The target is ribonuclease P protein component 4 from Euryarchaeota.

Target sequence: MVDIVKRRDWEKKEKKKIAIERIDTLFTLAERVARYSPDLAKRYVELALEIQKKAKVKIPRKWKRRYCKRCHTFLIPGVNARVRLRTKRMPHVVITCLECGYIMRYPYLREVKQKRKKAT

Starting antibody Fv, with heavy (H:) and light (L:) chains each numbered sequentially: VH: QVQLVQSGAEVKKPGASVKVSCKAFGYTFTDHKIHWVRQAPGQGLEWVGWINPDDGITRYAQKFQGRVTMTRDTSISTAYMELSRLRSDDTAVYYCARNASEHDFPFASWGQGTMVTVSS VL: DIQMTQSPSSVSASVGDRVTIACQASQYVRLSVNWYQQRPGKAPQLLIYAASNLQSGVPSRFSGSGSGTDFTLTINSLQPEDFATYYCQQDLLSPFTFGGGTKLEIK

Predicted starting complex, target first:
Amino acid sequence: MVDIVKRRDWEKKEKKKIAIERIDTLFTLAERVARYSPDLAKRYVELALEIQKKAKVKIPRKWKRRYCKRCHTFLIPGVNARVRLRTKRMPHVVITCLECGYIMRYPYLREVKQKRKKAT
Amino acid sequence: QVQLVQSGAEVKKPGASVKVSCKAFGYTFTDHKIHWVRQAPGQGLEWVGWINPDDGITRYAQKFQGRVTMTRDTSISTAYMELSRLRSDDTAVYYCARNASEHDFPFASWGQGTMVTVSS
Amino acid sequence: DIQMTQSPSSVSASVGDRVTIACQASQYVRLSVNWYQQRPGKAPQLLIYAASNLQSGVPSRFSGSGSGTDFTLTINSLQPEDFATYYCQQDLLSPFTFGGGTKLEIK
Repeated sequence: MVDIVKRRDWEKKEKKKIAIERIDTLFTLAERVARYSPDLAKRYVELALEIQKKAKVKIPRKWKRRYCKRCHTFLIPGVNARVRLRTKRMPHVVITCLECGYIMRYPYLREVKQKRKKAT
Repeated sequence: QVQLVQSGAEVKKPGASVKVSCKAFGYTFTDHKIHWVRQAPGQGLEWVGWINPDDGITRYAQKFQGRVTMTRDTSISTAYMELSRLRSDDTAVYYCARNASEHDFPFASWGQGTMVTVSS
Repeated sequence: DIQMTQSPSSVSASVGDRVTIACQASQYVRLSVNWYQQRPGKAPQLLIYAASNLQSGVPSRFSGSGSGTDFTLTINSLQPEDFATYYCQQDLLSPFTFGGGTKLEIK
């Protein structure tokens, strides 16, 4: 019983590690082709998201802000995405996908931690 | 209670420009995109583009790229669409429409339309 | 660009009838299809969004279904005010293209 449970846990960890590696590979491919084959880059993003859902893993942090959450376009600031800093209420990054118009808002981590400390 | 009120009908000659206005009431103008849609007599609906009044970011349909300019004046809650180098096939009713929310893209509110007639 | 093919282009029906209008996207659009009603001389009005969600104030005799590429609008028990032109629209990717329209006429 114990050996069977440990082996299942190890197999789950190995499957998640492989899934994260595949996701990273797909986003790397998307980045390489995004400027001249946007449709292919989108396909790579969509495949990575399918793997993420099946394996129940998180998208690596370096890629989280690099695709549109709505239409799955791989984002290239200045080409198919606009990036703005907004200070209204709380400092955050605003990324607009120019392909579908979806707006993604990300708080700036350092300033969020500072506001939490002041509130406590 | 959301209302979009458009400027009056225009008659133009080929080669001229037209600028249609869309004044917003009943909501915070900068919280929603404004879309422009046209309809030639007896024809269907054709999307022209959108503007985000908050930051002025625009996106145009490719067939209008280079001829259309969308702007806004946030002090009077008004969006504008200017179409240049008019042709007879630009004769249409031009509508402004507002999306439902920042993240919900259906056109929940429409202006009454502005007829633009292009004739010699 | 994503093409939206609407059928039929027109339909004749009587008050009380059930009508179904079809819309097909040239590419997969998930659930990102909206339906609009346009009465003669008026601006379009939103009926259904995200394939199946009824807009506030729209009668329950209207319903939408579908996903991916194939979508339908159904009107149960037609009323006199339902005789209009109906448009589907995808809003996944710009340009946000419309179907060609379906004119619903009184028989």

All structures and effects on binding described here come from computation rather than experiment.

## Design 1

H:Trp50Gln/H:Phe105Thr ranks far lower than the starting design, which remains the incumbent. Before mutation, H:Trp50 in CDR-H2 rests against target Gly101, while H:Phe105 in CDR-H3 contacts target Arg70, Cys100, Gly101 and Tyr102. The variant cannot be placed reliably on the target. Replacing two aromatic rings with smaller polar groups probably removes useful packing, although the two effects cannot be separated.

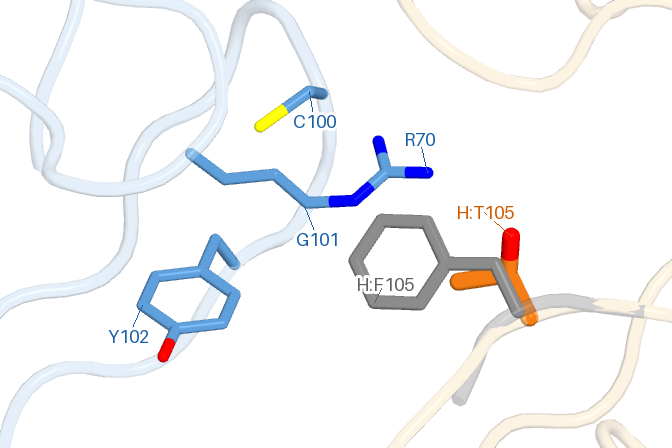
H:Phe105Thr is laid onto the incumbent's pose, with the old side chain in gray, the new one in orange, and target Arg70, Cys100, Gly101 and Tyr102 in blue. The close-ups each come from a single predicted structure, whose polar contacts are dashed; the text goes by what most predictions agree on, which may be fewer bonds.

## Design 2

H:Asp55Asn/L:Leu93Ser is predicted to diminish binding sharply. In the incumbent, H:Asp55 in CDR-H2 only grazes target Arg86 and Thr96, and L:Leu93 in CDR-L3 lies against target Cys71 and Glu99. No dependable binding mode emerges for the variant. The cost may come from losing a negative charge near an arginine, from losing the leucine's nonpolar surface, or from both.

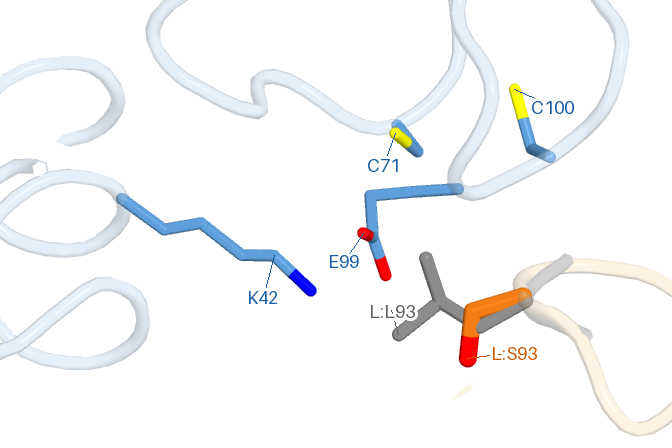
L:Leu93Ser is superimposed on the incumbent's pose beside target Lys42, Cys71, Glu99 and Cys100.

## Design 3

L:Arg30Lys/L:Ser94Gln underperforms the incumbent in silico by a wide margin. L:Arg30 in CDR-L1 hydrogen-bonds to target His72 and the backbone of target Arg70. L:Ser94 in CDR-L3 engages the backbone of target Glu99 through both its own backbone and its hydroxyl. The variant's placement is uncertain, but lysine keeps the charge without arginine's branched array of donors, and glutamine may not reproduce the serine's short-range bond.

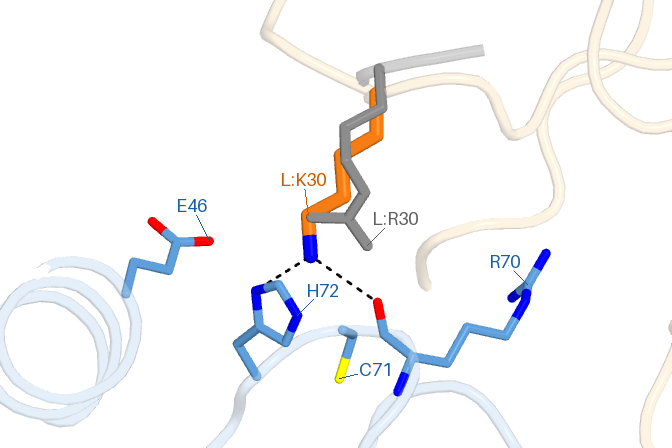
L:Arg30Lys is shown with target Glu46, Arg70, Cys71 and His72.

## Design 4

With H:His103Thr/L:Ser94Arg, the antibody ranks far lower. The incumbent sets H:His103 of CDR-H3 against target Tyr102 and bonds L:Ser94 to target Glu99, whereas the variant has no trustworthy pose. Threonine may be too short to reach the tyrosine, and an added arginine may suit this largely basic target poorly.

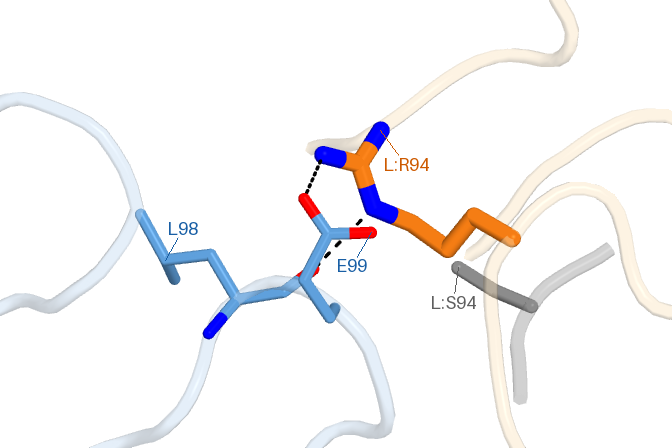
L:Ser94Arg appears beside target Leu98 and Glu99.

## Design 5

H:His103Met/H:Phe105Gln is predicted to diminish binding greatly. Both original CDR-H3 rings touch target Tyr102, and H:Phe105 also spans target Arg70, Cys100 and Gly101. The modelled complex is too uncertain to assign new contacts. Two flexible side chains plausibly fit this surface less well than the rings they replace.

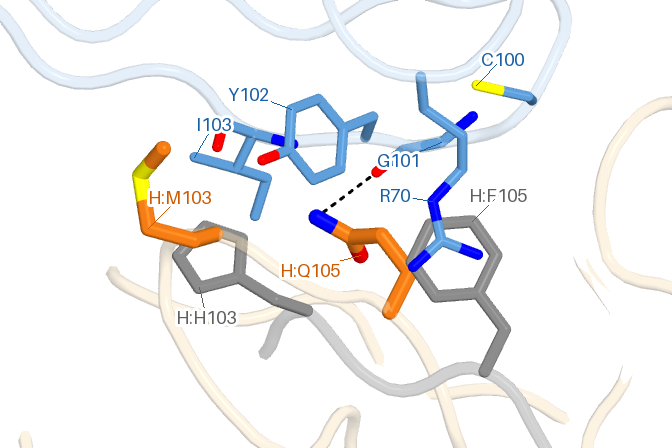
H:His103Met/H:Phe105Gln is drawn with target Arg70, Cys100, Gly101, Tyr102 and Ile103.

## Design 6

L:Ser32Tyr outperforms the starting design in silico and becomes the incumbent. The serine, in CDR-L1, scarcely reaches target Arg70, whereas the tyrosine packs against it. Aromatic rings are good partners for arginine's flat, charged end and its aliphatic stem. The gain belongs to this mutation alone, and probably reflects fuller enclosure of a residue already held in a salt bridge by L:Asp91.

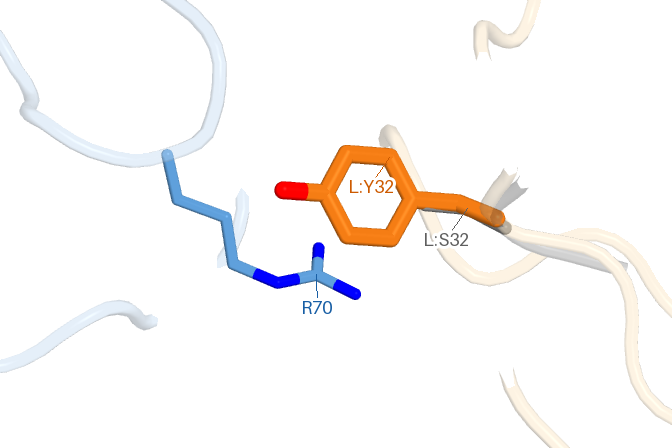
L:Ser32Tyr is shown next to target Arg70.

## Design 7

Added to the incumbent carrying L:Tyr32, H:Phe105Leu ranks far lower. The phenylalanine's contacts with target Arg70, Cys100, Gly101 and Tyr102 give way to a complex with no well-defined arrangement. Leucine is nonpolar but smaller, which suggests that, with these surrounding residues, the interface depends on the area the ring covers.

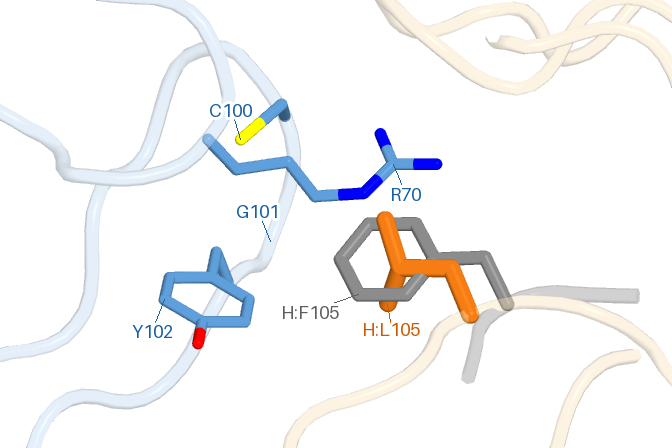
H:Phe105Leu appears among target Arg70, Cys100, Gly101 and Tyr102.

## Design 8

H:Trp50Leu/L:Arg30His heavily underperforms in silico. It alters both the tryptophan lying on target Gly101 and the arginine bonded to target Arg70 and His72, and no reliable pose results. Leucine offers less flat surface to the exposed backbone of a glycine, while histidine lacks arginine's reach. Either could account for the loss.

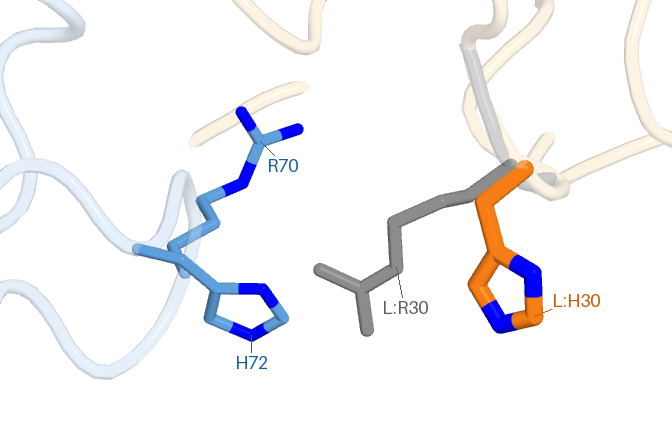
L:Arg30His is overlaid on the incumbent's pose near target Arg70 and His72.

## Design 9

H:Phe105Met/L:Phe96Asp is predicted to diminish binding severely. In the incumbent, both phenylalanines meet target Cys100, one from CDR-H3 and one from CDR-L3. The variant's contacts cannot be established. Methionine may cover the patch less fully, and aspartate would bring a charge into a packed site, where shedding water is likely to be costly.

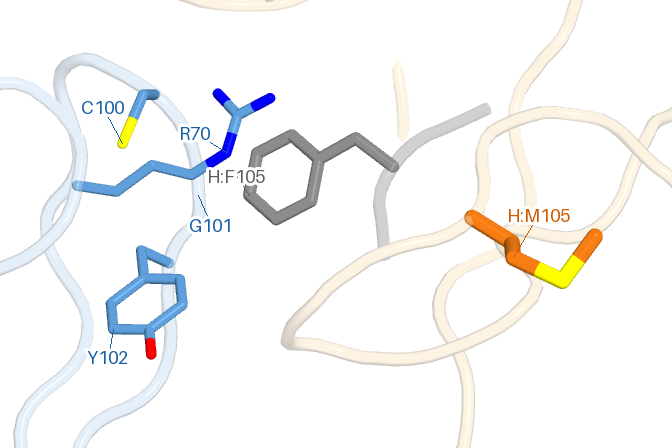
H:Phe105Met is laid onto the incumbent's pose with target Arg70, Cys100, Gly101 and Tyr102.

## Design 10

H:Ile57Tyr/L:Leu93Tyr ranks lower, and the incumbent stands. In CDR-H2, H:Tyr57 contacts target Leu98 where the isoleucine contacted target Arg82, which now forms a salt bridge with H:Asp55. L:Tyr93 merely brushes target Lys42 and Cys71, giving up the leucine's packing on Cys71 and Glu99. Its neighbours L:Leu92 and L:Ser94 each lose a hydrogen bond, to target Arg70 and Glu99 respectively. A disturbed CDR-L3 may therefore outweigh the new salt bridge, though neither mutation is tested alone.

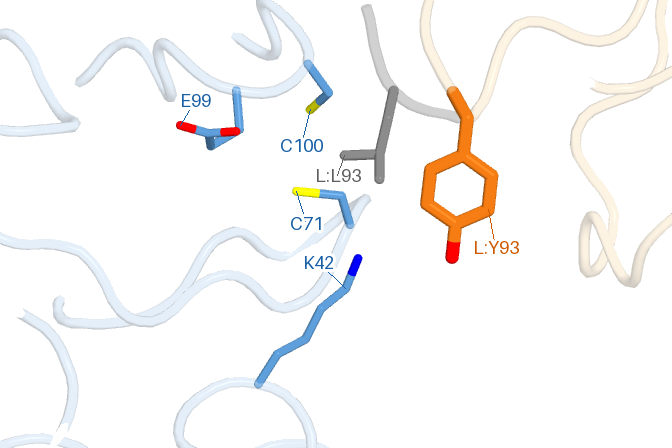
L:Leu93Tyr is shown with target Lys42, Cys71, Glu99 and Cys100.

## Design 11

L:Leu92Tyr/L:Ser94Phe is predicted to boost binding, and both mutations join L:Tyr32 in the incumbent. L:Tyr92 still packs against target Cys71 and bonds to its backbone, in place of the leucine's backbone bond to target Arg70. L:Phe94 gives up the serine's hydroxyl bond but keeps the backbone-to-backbone bond with target Glu99, and it lies across target Leu98, Glu99, Cys100 and Gly101. Elsewhere, H:Lys33 gains contact with target Ile103, and L:Phe96 leaves target Cys100. Broader packing around a preserved backbone bond is a plausible explanation, but the credit belongs to the pair.

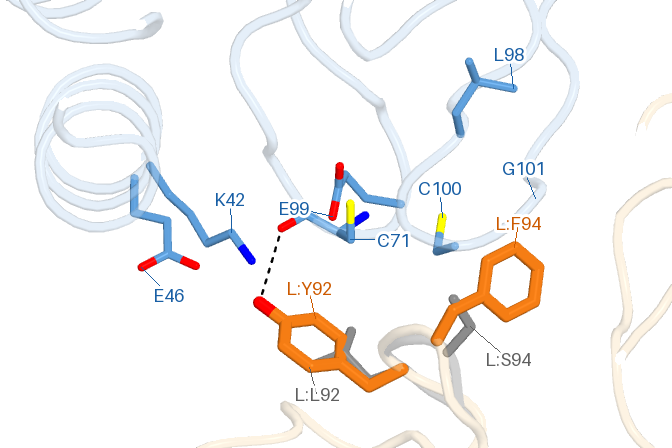
L:Leu92Tyr/L:Ser94Phe is drawn with target Lys42, Glu46, Cys71 and Leu98 through Gly101.

## Design 12

H:Lys33Ser/H:Phe105Leu ranks higher and becomes the incumbent. In CDR-H1, the lysine bonds to the backbone of target Gly101 and touches target Ile103, whereas the serine makes no lasting contact. H:Leu105 retains only target Arg70 of the phenylalanine's partners. Meanwhile, H:Trp50 gains packing on target Thr96 and Leu98, and H:Asp55 forms a salt bridge with target Arg82. H:Ile57 loses contact with Thr96, and H:Arg59 its bond to the Leu98 backbone.

The local losses do not explain the improvement, which may come from a resettling of CDR-H2. H:Phe105Leu alone ranks far lower in design 7, so context evidently matters. L:Phe94 now covers target Cys100 and Gly101 and may make the heavy-chain ring dispensable, or removing the lysine may compensate.

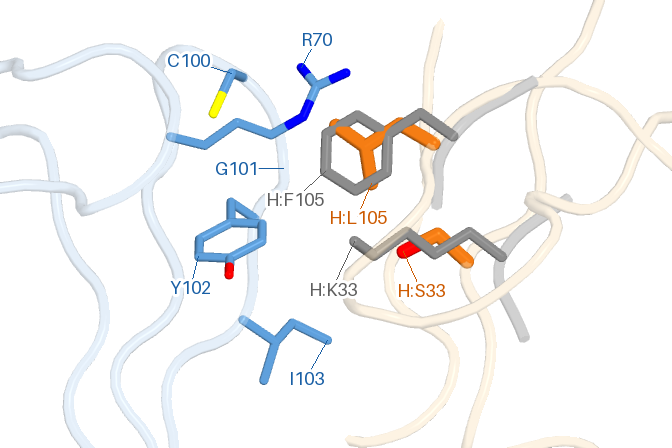
H:Lys33Ser/H:Phe105Leu appears with target Arg70, Cys100, Gly101, Tyr102 and Ile103.

## Design 13

H:His103Gln/L:Gln55His ranks about level with the incumbent and is not carried forward. H:Gln103 stays against target Tyr102 but lacks the histidine's hydrogen bond to it. In CDR-L2, neither L:Gln55 nor L:His55 engages the target consistently. The bond to Tyr102 thus seems to add little, unless the two mutations offset each other.

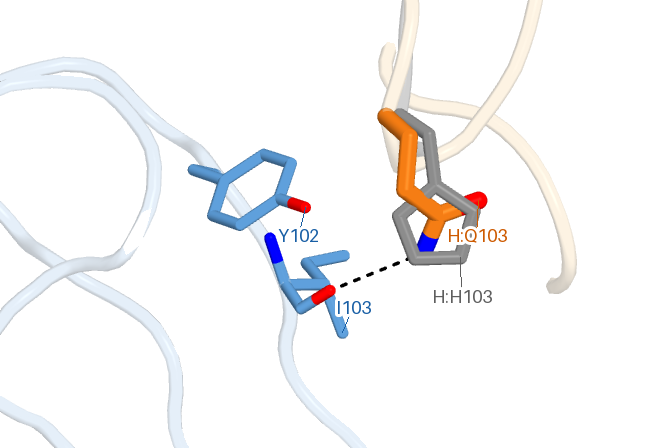
H:His103Gln is shown beside target Tyr102 and Ile103.

## Design 14

L:Tyr92Trp greatly underperforms the incumbent in silico. Tryptophan still lies against target Cys71, but the hydrogen bond to that backbone disappears. L:Arg30 also loses its packing on target His72, and a new salt bridge between H:Asp31 and target Arg86 does not make up the difference. The bulkier ring, lacking tyrosine's hydroxyl, probably fits this target loop poorly.

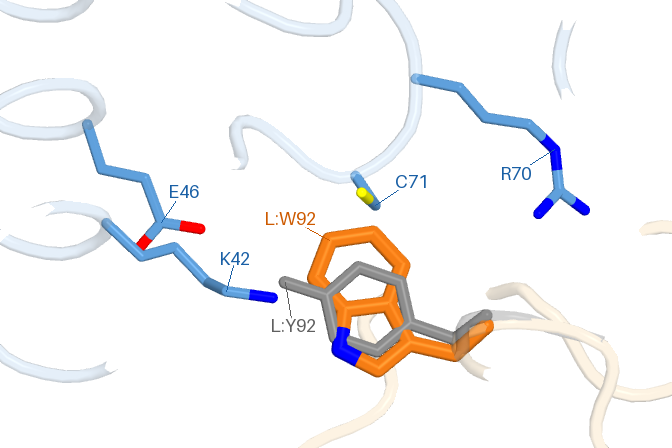
L:Tyr92Trp is drawn with target Lys42, Glu46, Arg70 and Cys71.

## The resulting antibody

Design 12 is the best overall and ranks far higher than the start, with a confidently predicted interface. It carries H:Lys33Ser/H:Phe105Leu and L:Ser32Tyr/L:Leu92Tyr/L:Ser94Phe.

Its sequence is: VH: QVQLVQSGAEVKKPGASVKVSCKAFGYTFTDHSIHWVRQAPGQGLEWVGWINPDDGITRYAQKFQGRVTMTRDTSISTAYMELSRLRSDDTAVYYCARNASEHDLPFASWGQGTMVTVSS VL: DIQMTQSPSSVSASVGDRVTIACQASQYVRLYVNWYQQRPGKAPQLLIYAASNLQSGVPSRFSGSGSGTDFTLTINSLQPEDFATYYCQQDYLFPFTFGGGTKLEIK

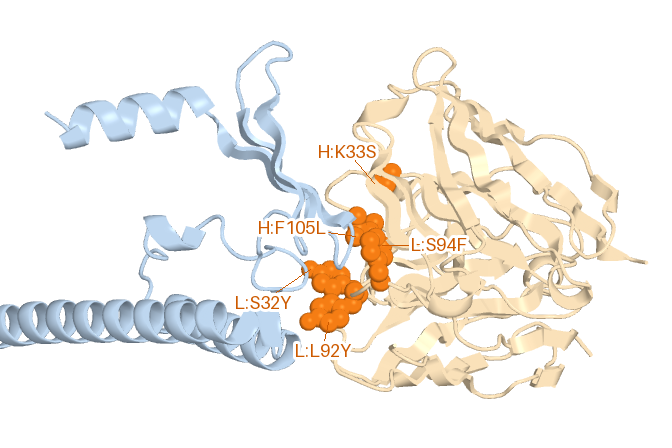
The whole final complex is shown with the target in pale blue, the antibody in pale orange and the mutated side chains as orange spheres.

The predictions favor a binder that grips two target loops. At target Arg70 to His72, they favor an acid at L:Asp91 and an aromatic ring at L:Tyr32 around the arginine, with L:Arg30 and L:Tyr92 bonding to the loop's backbone. At target Leu98 to Gly101, they favor broad nonpolar packing from H:Trp50, L:Leu93 and L:Phe94, with the backbone bond to Glu99 intact. Around this core, H:Asp31, H:Asp54, H:Asp55 and H:Glu102 pair with target Lys88, Arg86, Arg82 and Arg105 respectively, although no design isolates their contributions.

The predictions disfavor tryptophan in place of L:Tyr92 and, on the weaker evidence of paired mutations, replacing H:Trp50, L:Arg30 or L:Leu93, or placing a long polar residue at L:94 or an acid at L:96. A smaller residue in place of H:Phe105 is favored only as leucine, accompanied by H:Ser33 and the more aromatic CDR-L3.